Side-chain swaps in an antibody Fv against CyaY

The target was CyaY, an iron-sulfur cluster assembly protein from Cupriavidus necator. Its site was an acidic, alanine-rich patch running from a helix through a loop into a strand, together with neighboring loops.

Target sequence: MPPLSESEFLALATQELDRIEATVEAAADAADADIEISRTGNVMELEFENGTKIIINSQAPMQELWVAARAGGFHFRRDGERWIDTRNGGELYAALSGYVSEQAGAALTLG

The binder was an antibody Fv, which started as: VH: QVQLQESGPGLVKPSQTLSLTCSFSGFLFDPSPKEFGWIRQPSGKGLEWLAYINKDGDTNYNPSLKSRLTISKDTSKNQVSLKITSVTAADTAVYFCARLRRGTIYYWGQGTLVTVSS VL: DIQMTQSTSSLSASVGDRVTITCRASQRINNELAWYQQKPGKAVKLLIYYANRLRSGVPSRFSGSGSGTDYTLTISSLQQEDFATYFCQQDYDDILTFGQGTKLEIK

Computed backbone of the complex, before any changes:
């Protein structure tokens, strides 16, 4: 697998953060779930009604997306057009669905 | 689908109390901790916020109207209500029920017209 | 109270035009601003919240921008269904206040 340049990685990571934001907003709107999304640079924060947060950020030196949730800290690497958990092989949106659903208090499907 | 439905008297005489009820349904989550409020729009004019109420019963009122307004929520009936005392012709408007999230209105009812006339 | 001013009460444009509607707050509001669309006979729709965040299901031709006291709603390529009145609303304090509205008429 050819390595990405830093600029190629940042472009793909930014694109993915944009997609995550749109997907979470759509799921929250459909369920009328109170999730606040904020972004500063390469860091996205989801804040839930119960006061807990999920932090999603890109890590250019590692070429990864990092997710800090109540369930733990998770790292995703690009594999083709998908992002895959570096430890368990799970796909990003399937994993986020689980993390977000736990902290929202109801089932939300992302992707 | 989330639905907000206003119910009101249609016609009210000056000096009387205007009472409005909004019934809400279609939520996947229990609506008891959700915020609801009321907005009005006189004919051909802009929107005016009246009040909102949160999950704990904490209320917030438009200061210019506060002395005449009472908002309440009946969680057992999935309703939010507004009373406006001592009405005048200036209170003639379309009244909207609103579902709020952090000060932004995500869902509006269709509105109900209330006319204040002798 | 924070006053919200939409200096243009009505605006005419053609399908395909880029349209800009402005809103000014009487004090800084830290991007706590929403945009709504109102059409006769239809429920009011939220378009934009927190100044620049697009509500889910709103077409991408809508965008919000601005900071401090000056905020803008932009429609990048006007469509026939965009004929409506547009309102801004602030929620920075415990008081919600609306602009007076801008009516968009399509030629």
């Amino acid at each position: 697998m050819p390595p990405l340049s830093e600029s190629e990685f940042l472009a793909l990571a930014t694109q993915e953060l944009d997609r995550i934001e749109a997907t979470v907003e759509a799921a929250a709107d459909a369920a009328d779930a109170d999730i606040e999304i904020s972004r500063t640079g390469n860091v996205m924060e989801l804040e839930f009604e119960n006061g807990t947060k999920i932090i999603i950020n890109s890590q250019a030196p590692m070429q990864e997306l990092w997710v800090a949730a109540r369930a733990g800290g998770f790292h995703f690497r690009r594999d083709g057009e998908r992002w895959i958990d570096t430890r368990n092989g799970g796909e990003l949106y399937a994993a986020l669905s689980g993390y977000v659903s736990e902290q929202a208090g109801a089932a939300l499907t992302l992707g | 689908q989330v639905q907000l439905q206003e119910s009101g008297p249609g016609l009210v005489k000056p000096s009387q109390t205007l009472s409005l009820t909004c019934s809400f349904s279609g939520f996947l989550f229990d609506p008891s901790p959700k915020e609801f409020g009321w907005i009005r729009q006189p004919s051909g004019k802009g929107l005016e916020w009246l009040a909102y109420i949160n999950k704990d019963g904490d209320t917030n009122y438009n200061p210019s109207l506060k002395s005449r307004l009472t908002i309440s929520k009946d969680t057992s009936k999935n309703q939010v209500s507004l009373k406006i005392t001592s009405v005048t012709a200036a209170d003639t408007a379309v009244y909207f029920c609103a579902r709020l999230r952090r000060g932004t209105i995500y869902y509006w009812g269709q509105g109900t017209l209330v006319t204040v006339s002798s | 109270d924070i006053q919200m001013t939409q200096s243009t009460s009505s605006l005419s444009a053609s399908v395909g035009d880029r349209v800009t509607i402005t809103c000014r707050a009487s004090q800084r509001i830290n991007n706590e601003l929403a945009w709504y669309q109102q059409k006769p006979g239809k429920a009011v729709k939220l378009l934009i919240y927190y100044a620049n965040r697009l509500r889910s299901g709103v077409p991408s031709r809508f965008s919000g921008s601005g900071s401090g006291t000056d905020y803008t709603l932009t429609i990048s390529s006007l469509q026939q269904e965009d004929f409506a009145t547009y309102f801004c609303q602030q929620d920075y304090d415990d008081i919600l206040t609306f602009g007076q509205g801008t009516k968009l008429e399509i030629k």

All structures and binding outcomes described here came from a structure prediction model, and none was measured. Residues are numbered sequentially along each chain, without an antibody numbering scheme.

In the starting model, heavy-chain K34, R99 and R101 formed salt bridges with target D32, and R99 also reached target D34. Heavy-chain F27, L28 and F29, in CDR-H1, packed around the end of the target helix. Light-chain Y49 hydrogen-bonded to target E25, and light-chain R55 paired with target D29. Each variant was built on the template, meaning the best design so far, and compared with it.

When heavy-chain F27I and R102Y were applied, binding was predicted to weaken. F27 had rested against target D32, while R102, in CDR-H3, had hydrogen-bonded to the backbone of target I35 and lain against target E36. The variant could not be placed reliably, so its new contacts were unknown. Removing a positive charge beside an acidic strand may have hurt, as may shrinking the ring at 27 to a branched side chain.

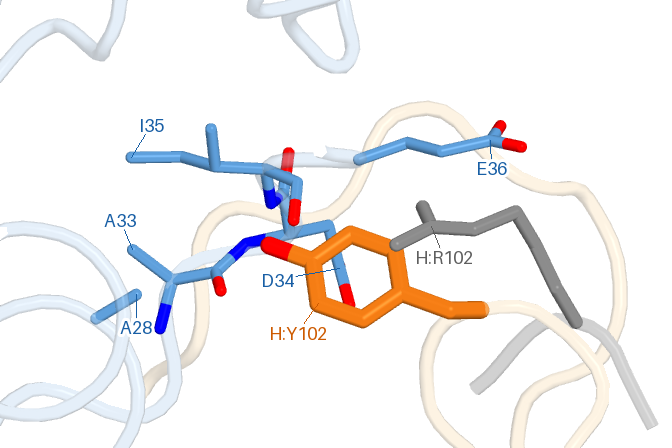
Heavy-chain R102Y is overlaid on the template's pose, with the old side chain gray, the new one orange and target residues, including D34, I35 and E36, blue. In every panel, a dashed line is a polar contact in that particular model; the text goes by what most predictions agree on, which may be fewer bonds.

With heavy-chain F29A and light-chain Y49F present, the binder's modelled hold stayed about the same, and the template was kept. F29 had covered target A31, D32, A33 and A106, whereas alanine made no lasting contact. Light-chain F49 still lay against target E25 but lacked the hydroxyl for a hydrogen bond, and heavy-chain R102 lost its bond to the target backbone. The contacts did not explain why these losses cost so little.

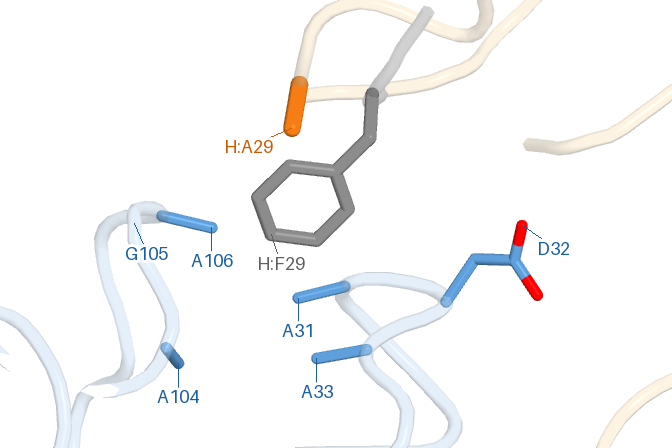
Heavy-chain F29A is shown beside target A31, D32, A33 and A106.

Set against the template, the heavy-chain R99N and R101D variant was predicted to bind more weakly. Both arginines had paired with target D32; R99 had also paired with target D34, and R101 had bonded to the backbone of target A33. No trustworthy pose emerged. Asparagine is short and neutral, and aspartate brings a negative charge toward an acidic loop, so poorer charge matching was the likely cause.

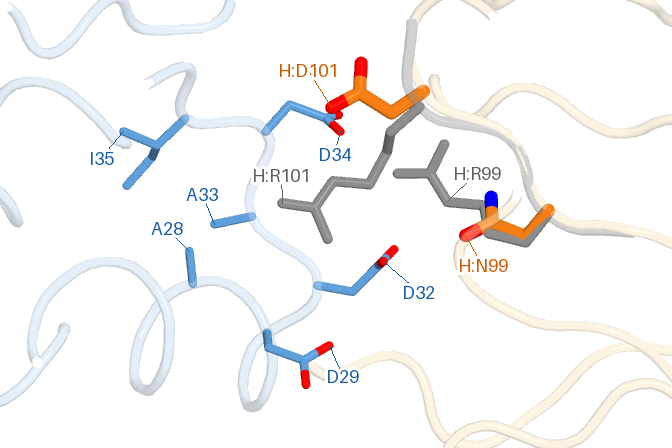
Heavy-chain R99N and R101D are overlaid on the template's pose near target D29, D32, A33 and D34.

The pairing of heavy-chain R101Q with Y107F was computed to be unfavorable for binding. Y107 had hydrogen-bonded to both the side chain and the backbone of target D29, and phenylalanine has no hydroxyl to offer. Glutamine can donate hydrogen bonds but cannot replace the salt bridge from R101 to target D32. Either loss could have mattered, and the variant's placement was too uncertain to tell.

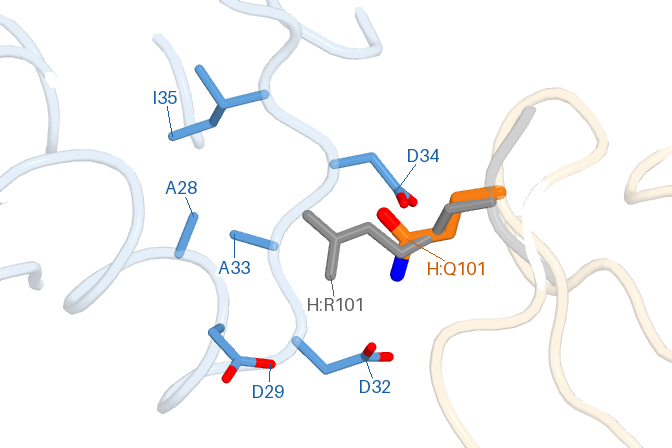
Heavy-chain R101Q is overlaid on the template's pose near target D32, A33 and D34.

The predicted effect of heavy-chain R102I and Y107N with light-chain S56A, judged against the template, was a reduction in binding. The original residues had touched target I35 and E36, D29, and A26, respectively. The model settled on no clear arrangement. Isoleucine's side chain offers neither charge nor hydrogen bonds, and asparagine has much less reach than tyrosine, so polar contacts may have suffered on both the strand and the helix.

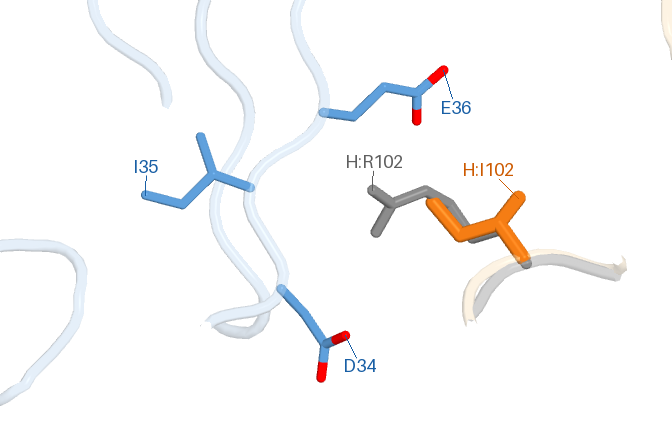
Heavy-chain R102I is overlaid on the template's pose beside target D34, I35 and E36.

Heavy-chain P33K and Y106R with light-chain D93S seemed to enhance predicted affinity. Y106 had only grazed target D29, but arginine formed a salt bridge with it. Heavy-chain K33 merely brushed target D34 and E49, and light-chain position 93 had no stable contact before or after. Nearby, heavy-chain K34 gained a salt bridge to target E49, heavy-chain F29 reached target A104, and heavy-chain R101 moved its backbone bond from target A33 to I35, which heavy-chain R102 released. The bridge to D29 was the most direct explanation, although all three swaps made the binder more positive. This variant became the template.

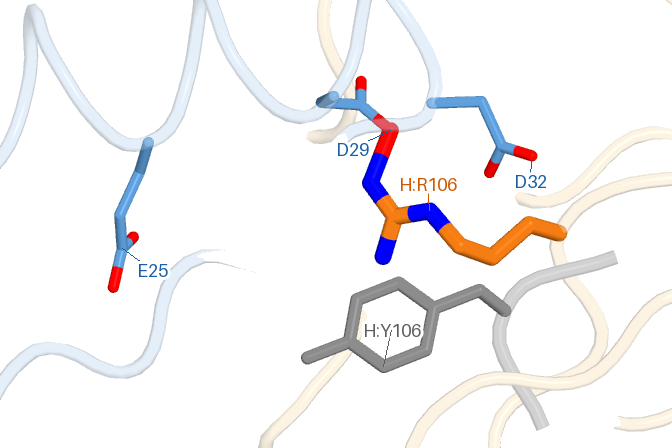
Heavy-chain Y106R is shown with target E25, D29 and D32.

When heavy-chain R101Y and R106L were applied with light-chain R53H, binding was expected to weaken. Each arginine had been paired with target acids: R101 with D34 and E36, R106 with D29, and R53 with E25. The replacements could not be located with confidence, but giving up so much positive charge plausibly accounted for the decline.

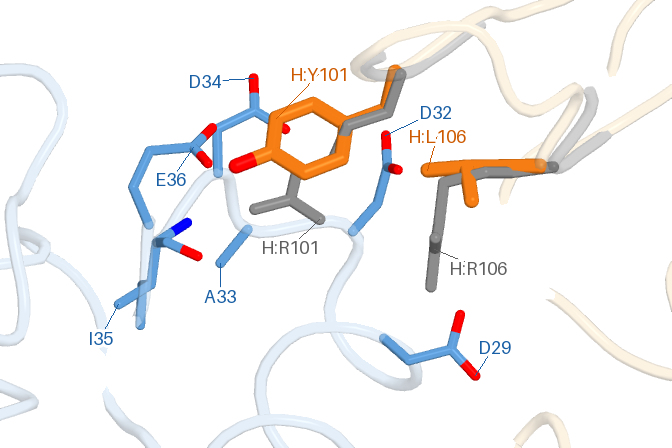
Heavy-chain R101Y and R106L are overlaid on the template's pose near target D29, D34, I35 and E36.

With heavy-chain F29H, E35A and R102K in place, the predicted grip held roughly steady. Histidine traded phenylalanine's broad packing for a hydrogen bond to the backbone of target A104 and contact with target G105. K102 preserved the salt bridge to target E36, and heavy-chain position 35 made no regular contact either way. Elsewhere, heavy-chain R101 exchanged target E36 for E25, and heavy-chain K34 lost its bridge to target D32. Gains and losses may have cancelled, and the swaps were not kept.

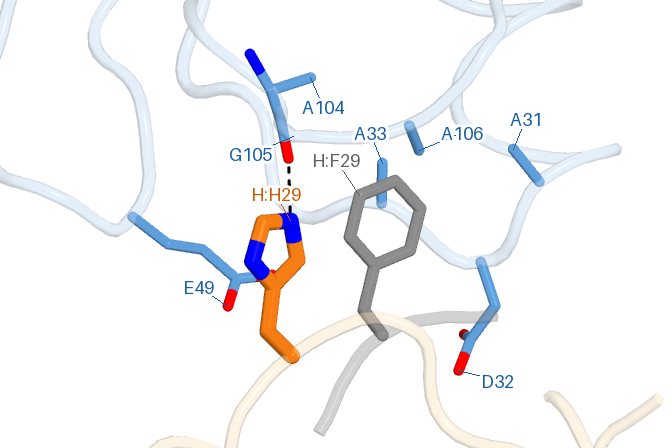
Heavy-chain F29H is shown near target A33, A104, G105 and A106.

Compared with the template, the variant carrying heavy-chain R106K and light-chain Y49R and S56Y was predicted to bind far more weakly. R106 had bridged to target D29, Y49 had hydrogen-bonded to target E25, and S56 had sat against target D29 with a backbone hydrogen bond. No dependable pose was found. A bulky ring in place of serine may have crowded the helix; whatever the cause, extra positive charge did not guarantee a gain.

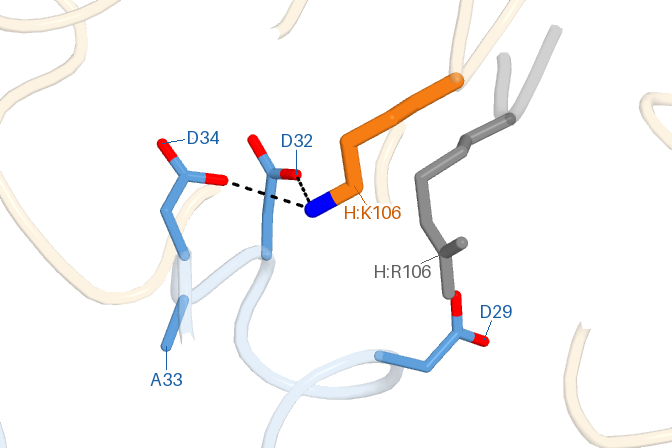
Heavy-chain R106K is shown near target D29, D32, A33 and D34.

The combination of heavy-chain F29L, R102K and T104S was computed to be favorable for binding. Leucine packed against target A33, G105 and A106, giving up the ring's contacts with target A31, D32 and A104. K102 paired with target E25 in place of E36 and bonded to the backbone of target I35. Heavy-chain R101 also gained target E25 and D29, and its backbone bond returned to target A33. Heavy-chain position 104 remained without a steady partner. A better fit of leucine against small residues, the rearranged CDR-H3 contacts, or both may have helped. All three swaps entered the template.

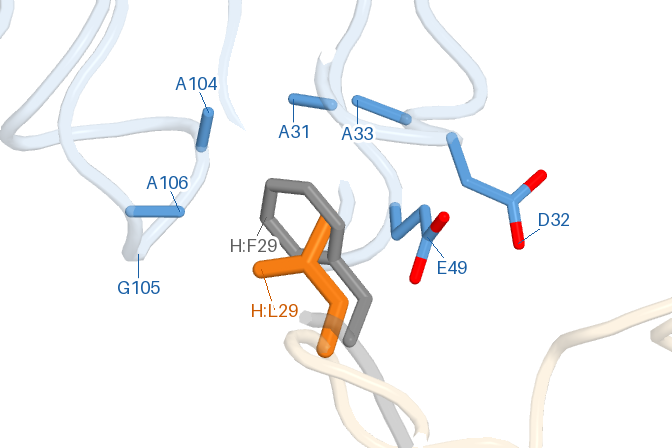
Heavy-chain F29L is shown beside target A31, A33, G105 and A106.

The modelled effect of heavy-chain F27I and R106D was a large reduction in binding. F27 had only skimmed target D32, whereas R106 by now bridged target D29 and D32 and bonded to the D29 backbone. The variant had no reliable pose, but an aspartate facing those carboxylates would probably be repelled. A contribution from F27I could not be excluded.

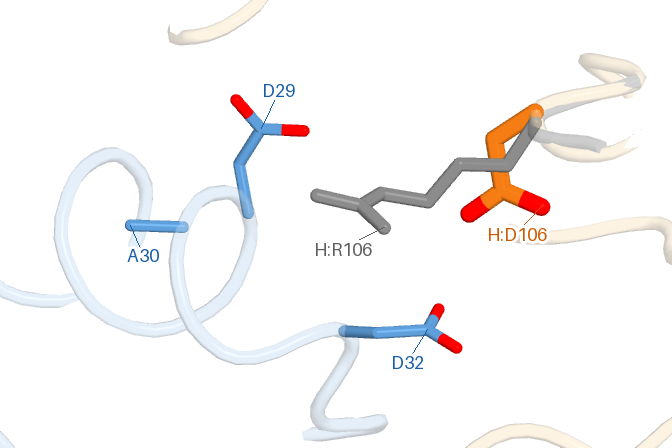
Heavy-chain R106D is overlaid on the template's pose beside target D29, A30 and D32.

Heavy-chain L28Y, L29Q and D30F seemed to diminish predicted affinity sharply. L28 had packed against target A106 and L29 against target A33, G105 and A106, while D30 had hardly reached target E49. The model could not position the variant with any certainty. Two new rings and a polar amide in consecutive positions may have spoiled the fit of CDR-H1 to this small nonpolar patch.

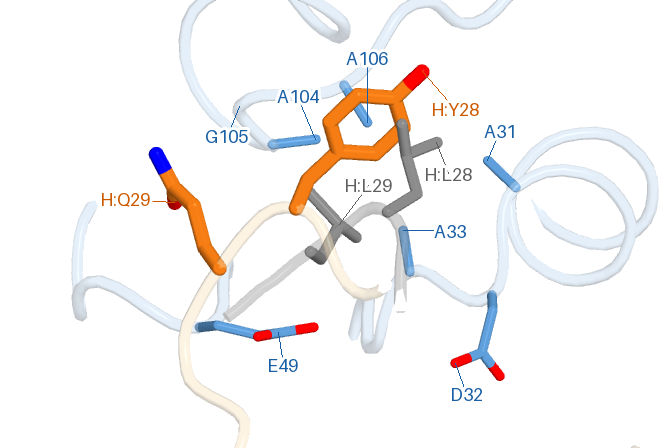
Heavy-chain L28Y and L29Q are shown near target A31, A33, G105 and A106.

When heavy-chain L29K and R106F were applied with light-chain Y49W, the interaction was predicted to weaken. K29 retained only target G105 from leucine's patch. F106 leaned on target D29 without arginine's salt bridges or hydrogen bond, and W49 touched target E25 without bonding to it. New contacts from heavy-chain V2 and F27 to target D32, and from heavy-chain K34 to target D34, apparently did not compensate. Simply covering these acids seemed a poor substitute for polar pairing.

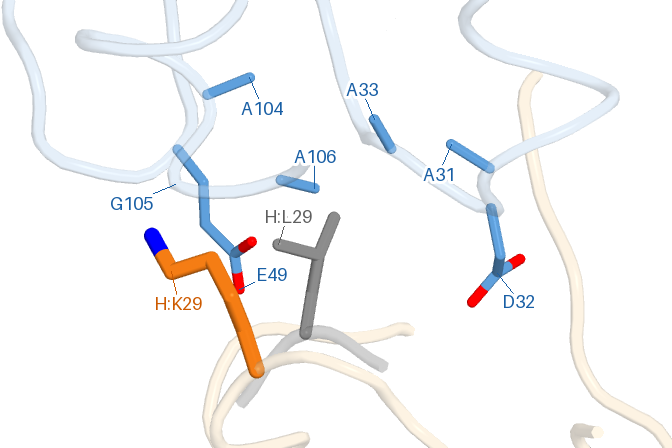
Heavy-chain L29K is shown with target A33, E49, G105 and A106.

With heavy-chain L29F and K33P and light-chain D91S present, the computed hold loosened. The heavy-chain swaps restored starting residues: F29 spread over target A31, D32, A33, A104 and A106 again, and P33 only brushed target E49. Light-chain position 91 had no persistent contact, and heavy-chain K34 gained a bridge to target D34. The result was consistent with a preference for leucine at 29, but the swap was not isolated and the contacts did not explain the decline.

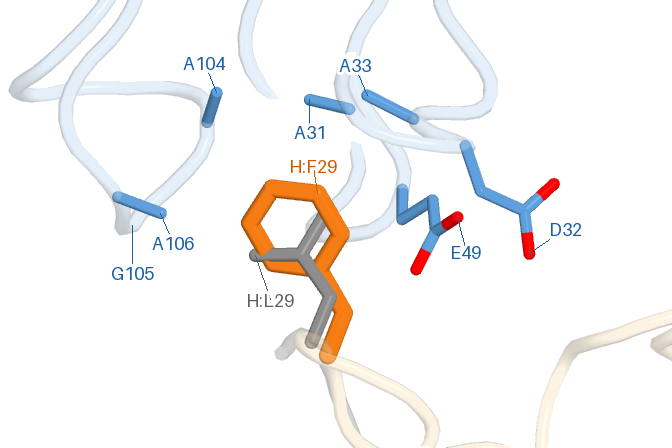
Heavy-chain L29F is shown beside target A31, D32, A33, A104 and A106.

Against the template, the heavy-chain E35A and R106H variant was predicted to bind more tightly. Histidine replaced arginine's bridges to target D29 and D32 with a hydrogen bond to D29. Meanwhile, light-chain R55 gained a salt bridge to target D29 and heavy-chain F27 settled against target D32, so the shorter side chain may have made room for its neighbors. Heavy-chain position 35 had no steady contact, though removing its negative charge could have helped at a distance. Both swaps were carried into the template.

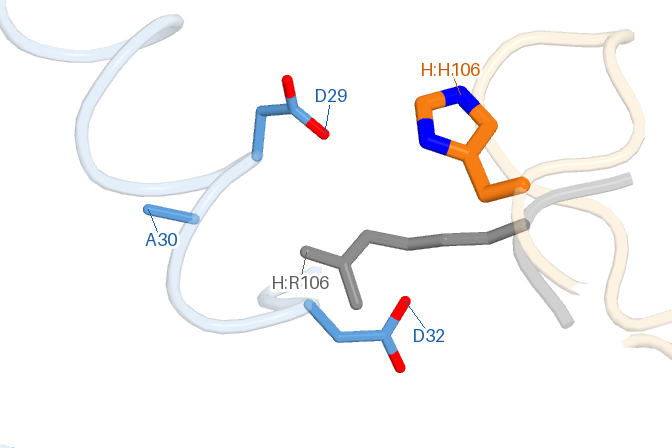
Heavy-chain R106H is shown with target D29, A30 and D32.

The set of heavy-chain L28Y and R99N with light-chain Y49N was computed to be strongly unfavorable for binding. L28 had touched target A106, R99 had bridged target D32 and D34, and Y49 had lain across target E25 and D29. No credible pose remained. The swaps probably disturbed the nonpolar patch, acidic loop and helix together, so none could be singled out.

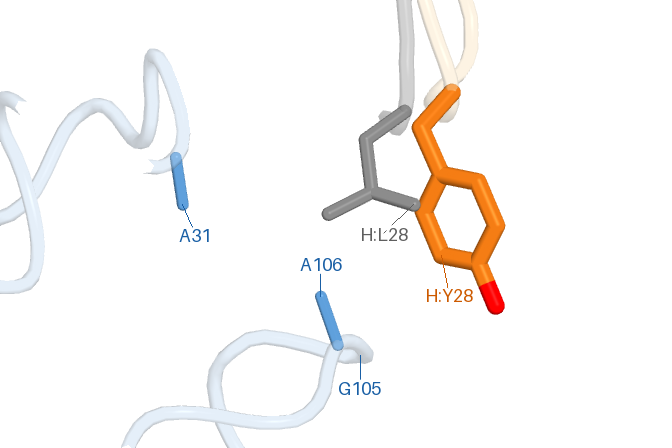
Heavy-chain L28Y is overlaid on the template's pose near target A31, G105 and A106.

The predicted effect of heavy-chain D30N and light-chain Y49D was a steep reduction in binding. Heavy-chain position 30 stayed at the fringe of target E49. Light-chain D49, however, lost tyrosine's hydrogen bond to target E25 and its packing on E25 and D29. Heavy-chain R101 and light-chain R53 also lost packing against that helix. This pointed to Y49D as the likelier cause, since it put a short acid opposite the target's acids.

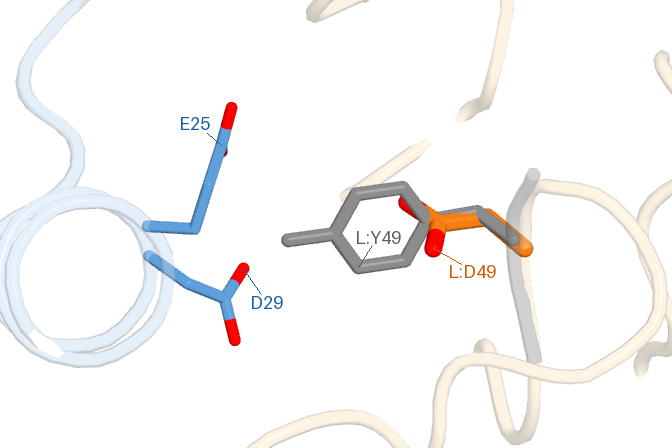
Light-chain Y49D is shown with target E25 and D29.

Heavy-chain R101L with light-chain Y49F seemed to diminish modelled affinity greatly. R101 had bridged target E25 and D34, packed against target A28 and D29, and bonded to the backbone of target A33. Y49 had offered its hydroxyl to target E25. The new contacts could not be established. Because Y49F had been tolerated in an earlier variant, losing the arginine was the more probable cause, although the template had changed since then.

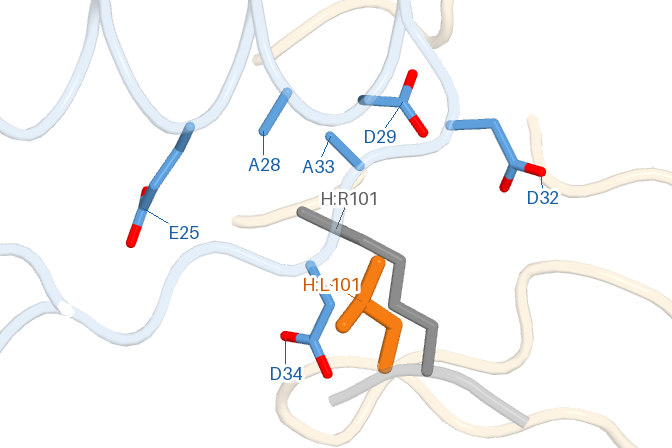
Heavy-chain R101L is shown near target E25, A28, D29, A33 and D34.

The best design overall carried heavy-chain F29L, P33K, E35A, R102K, T104S and Y106H, plus light-chain D93S. It was predicted to bind far better than the start, with moderate confidence in the modelled interface.

Final sequence: VH: QVQLQESGPGLVKPSQTLSLTCSFSGFLLDPSKKAFGWIRQPSGKGLEWLAYINKDGDTNYNPSLKSRLTISKDTSKNQVSLKITSVTAADTAVYFCARLRKGSIHYWGQGTLVTVSS VL: DIQMTQSTSSLSASVGDRVTITCRASQRINNELAWYQQKPGKAVKLLIYYANRLRSGVPSRFSGSGSGTDYTLTISSLQQEDFATYFCQQDYSDILTFGQGTKLEIK

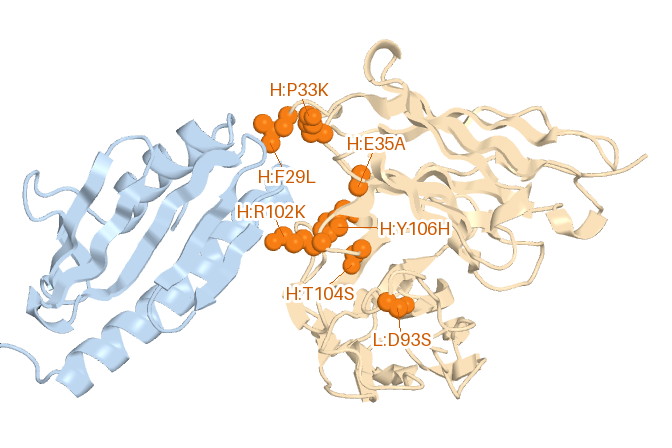
The whole final complex is shown with the target pale blue, the binder pale orange and the side chains that differ from the start as orange spheres.

Taken together, the predictions favored well-placed positive side chains against this acidic site. Heavy-chain K34, R99 and R101 served target D32 and D34, while heavy-chain R101 and K102 engaged target E25 and exposed backbone. Light-chain R53 and R55 paired with target E21 and D29. Every variant that replaced heavy-chain R99 or R101 fared worse, whereas heavy-chain position 102 accepted either arginine or lysine. At heavy-chain 106, the favored designs offered target D29 a polar partner, histidine in the best and arginine before it.

Around that charged center, the predictions favored tyrosine at light-chain 49 against the helix, a small serine at light-chain 56, the rings of heavy-chain F27 and Y107 beside target D32, and leucines at heavy-chain 28 and 29 against the alanine and glycine patch, although 29 tolerated some variety. Since swaps always came in groups, these preferences remained inferences. The changes to avoid were acids facing the target's acids, nonpolar replacements for the CDR-H3 arginines, and added bulk where compact side chains already fitted.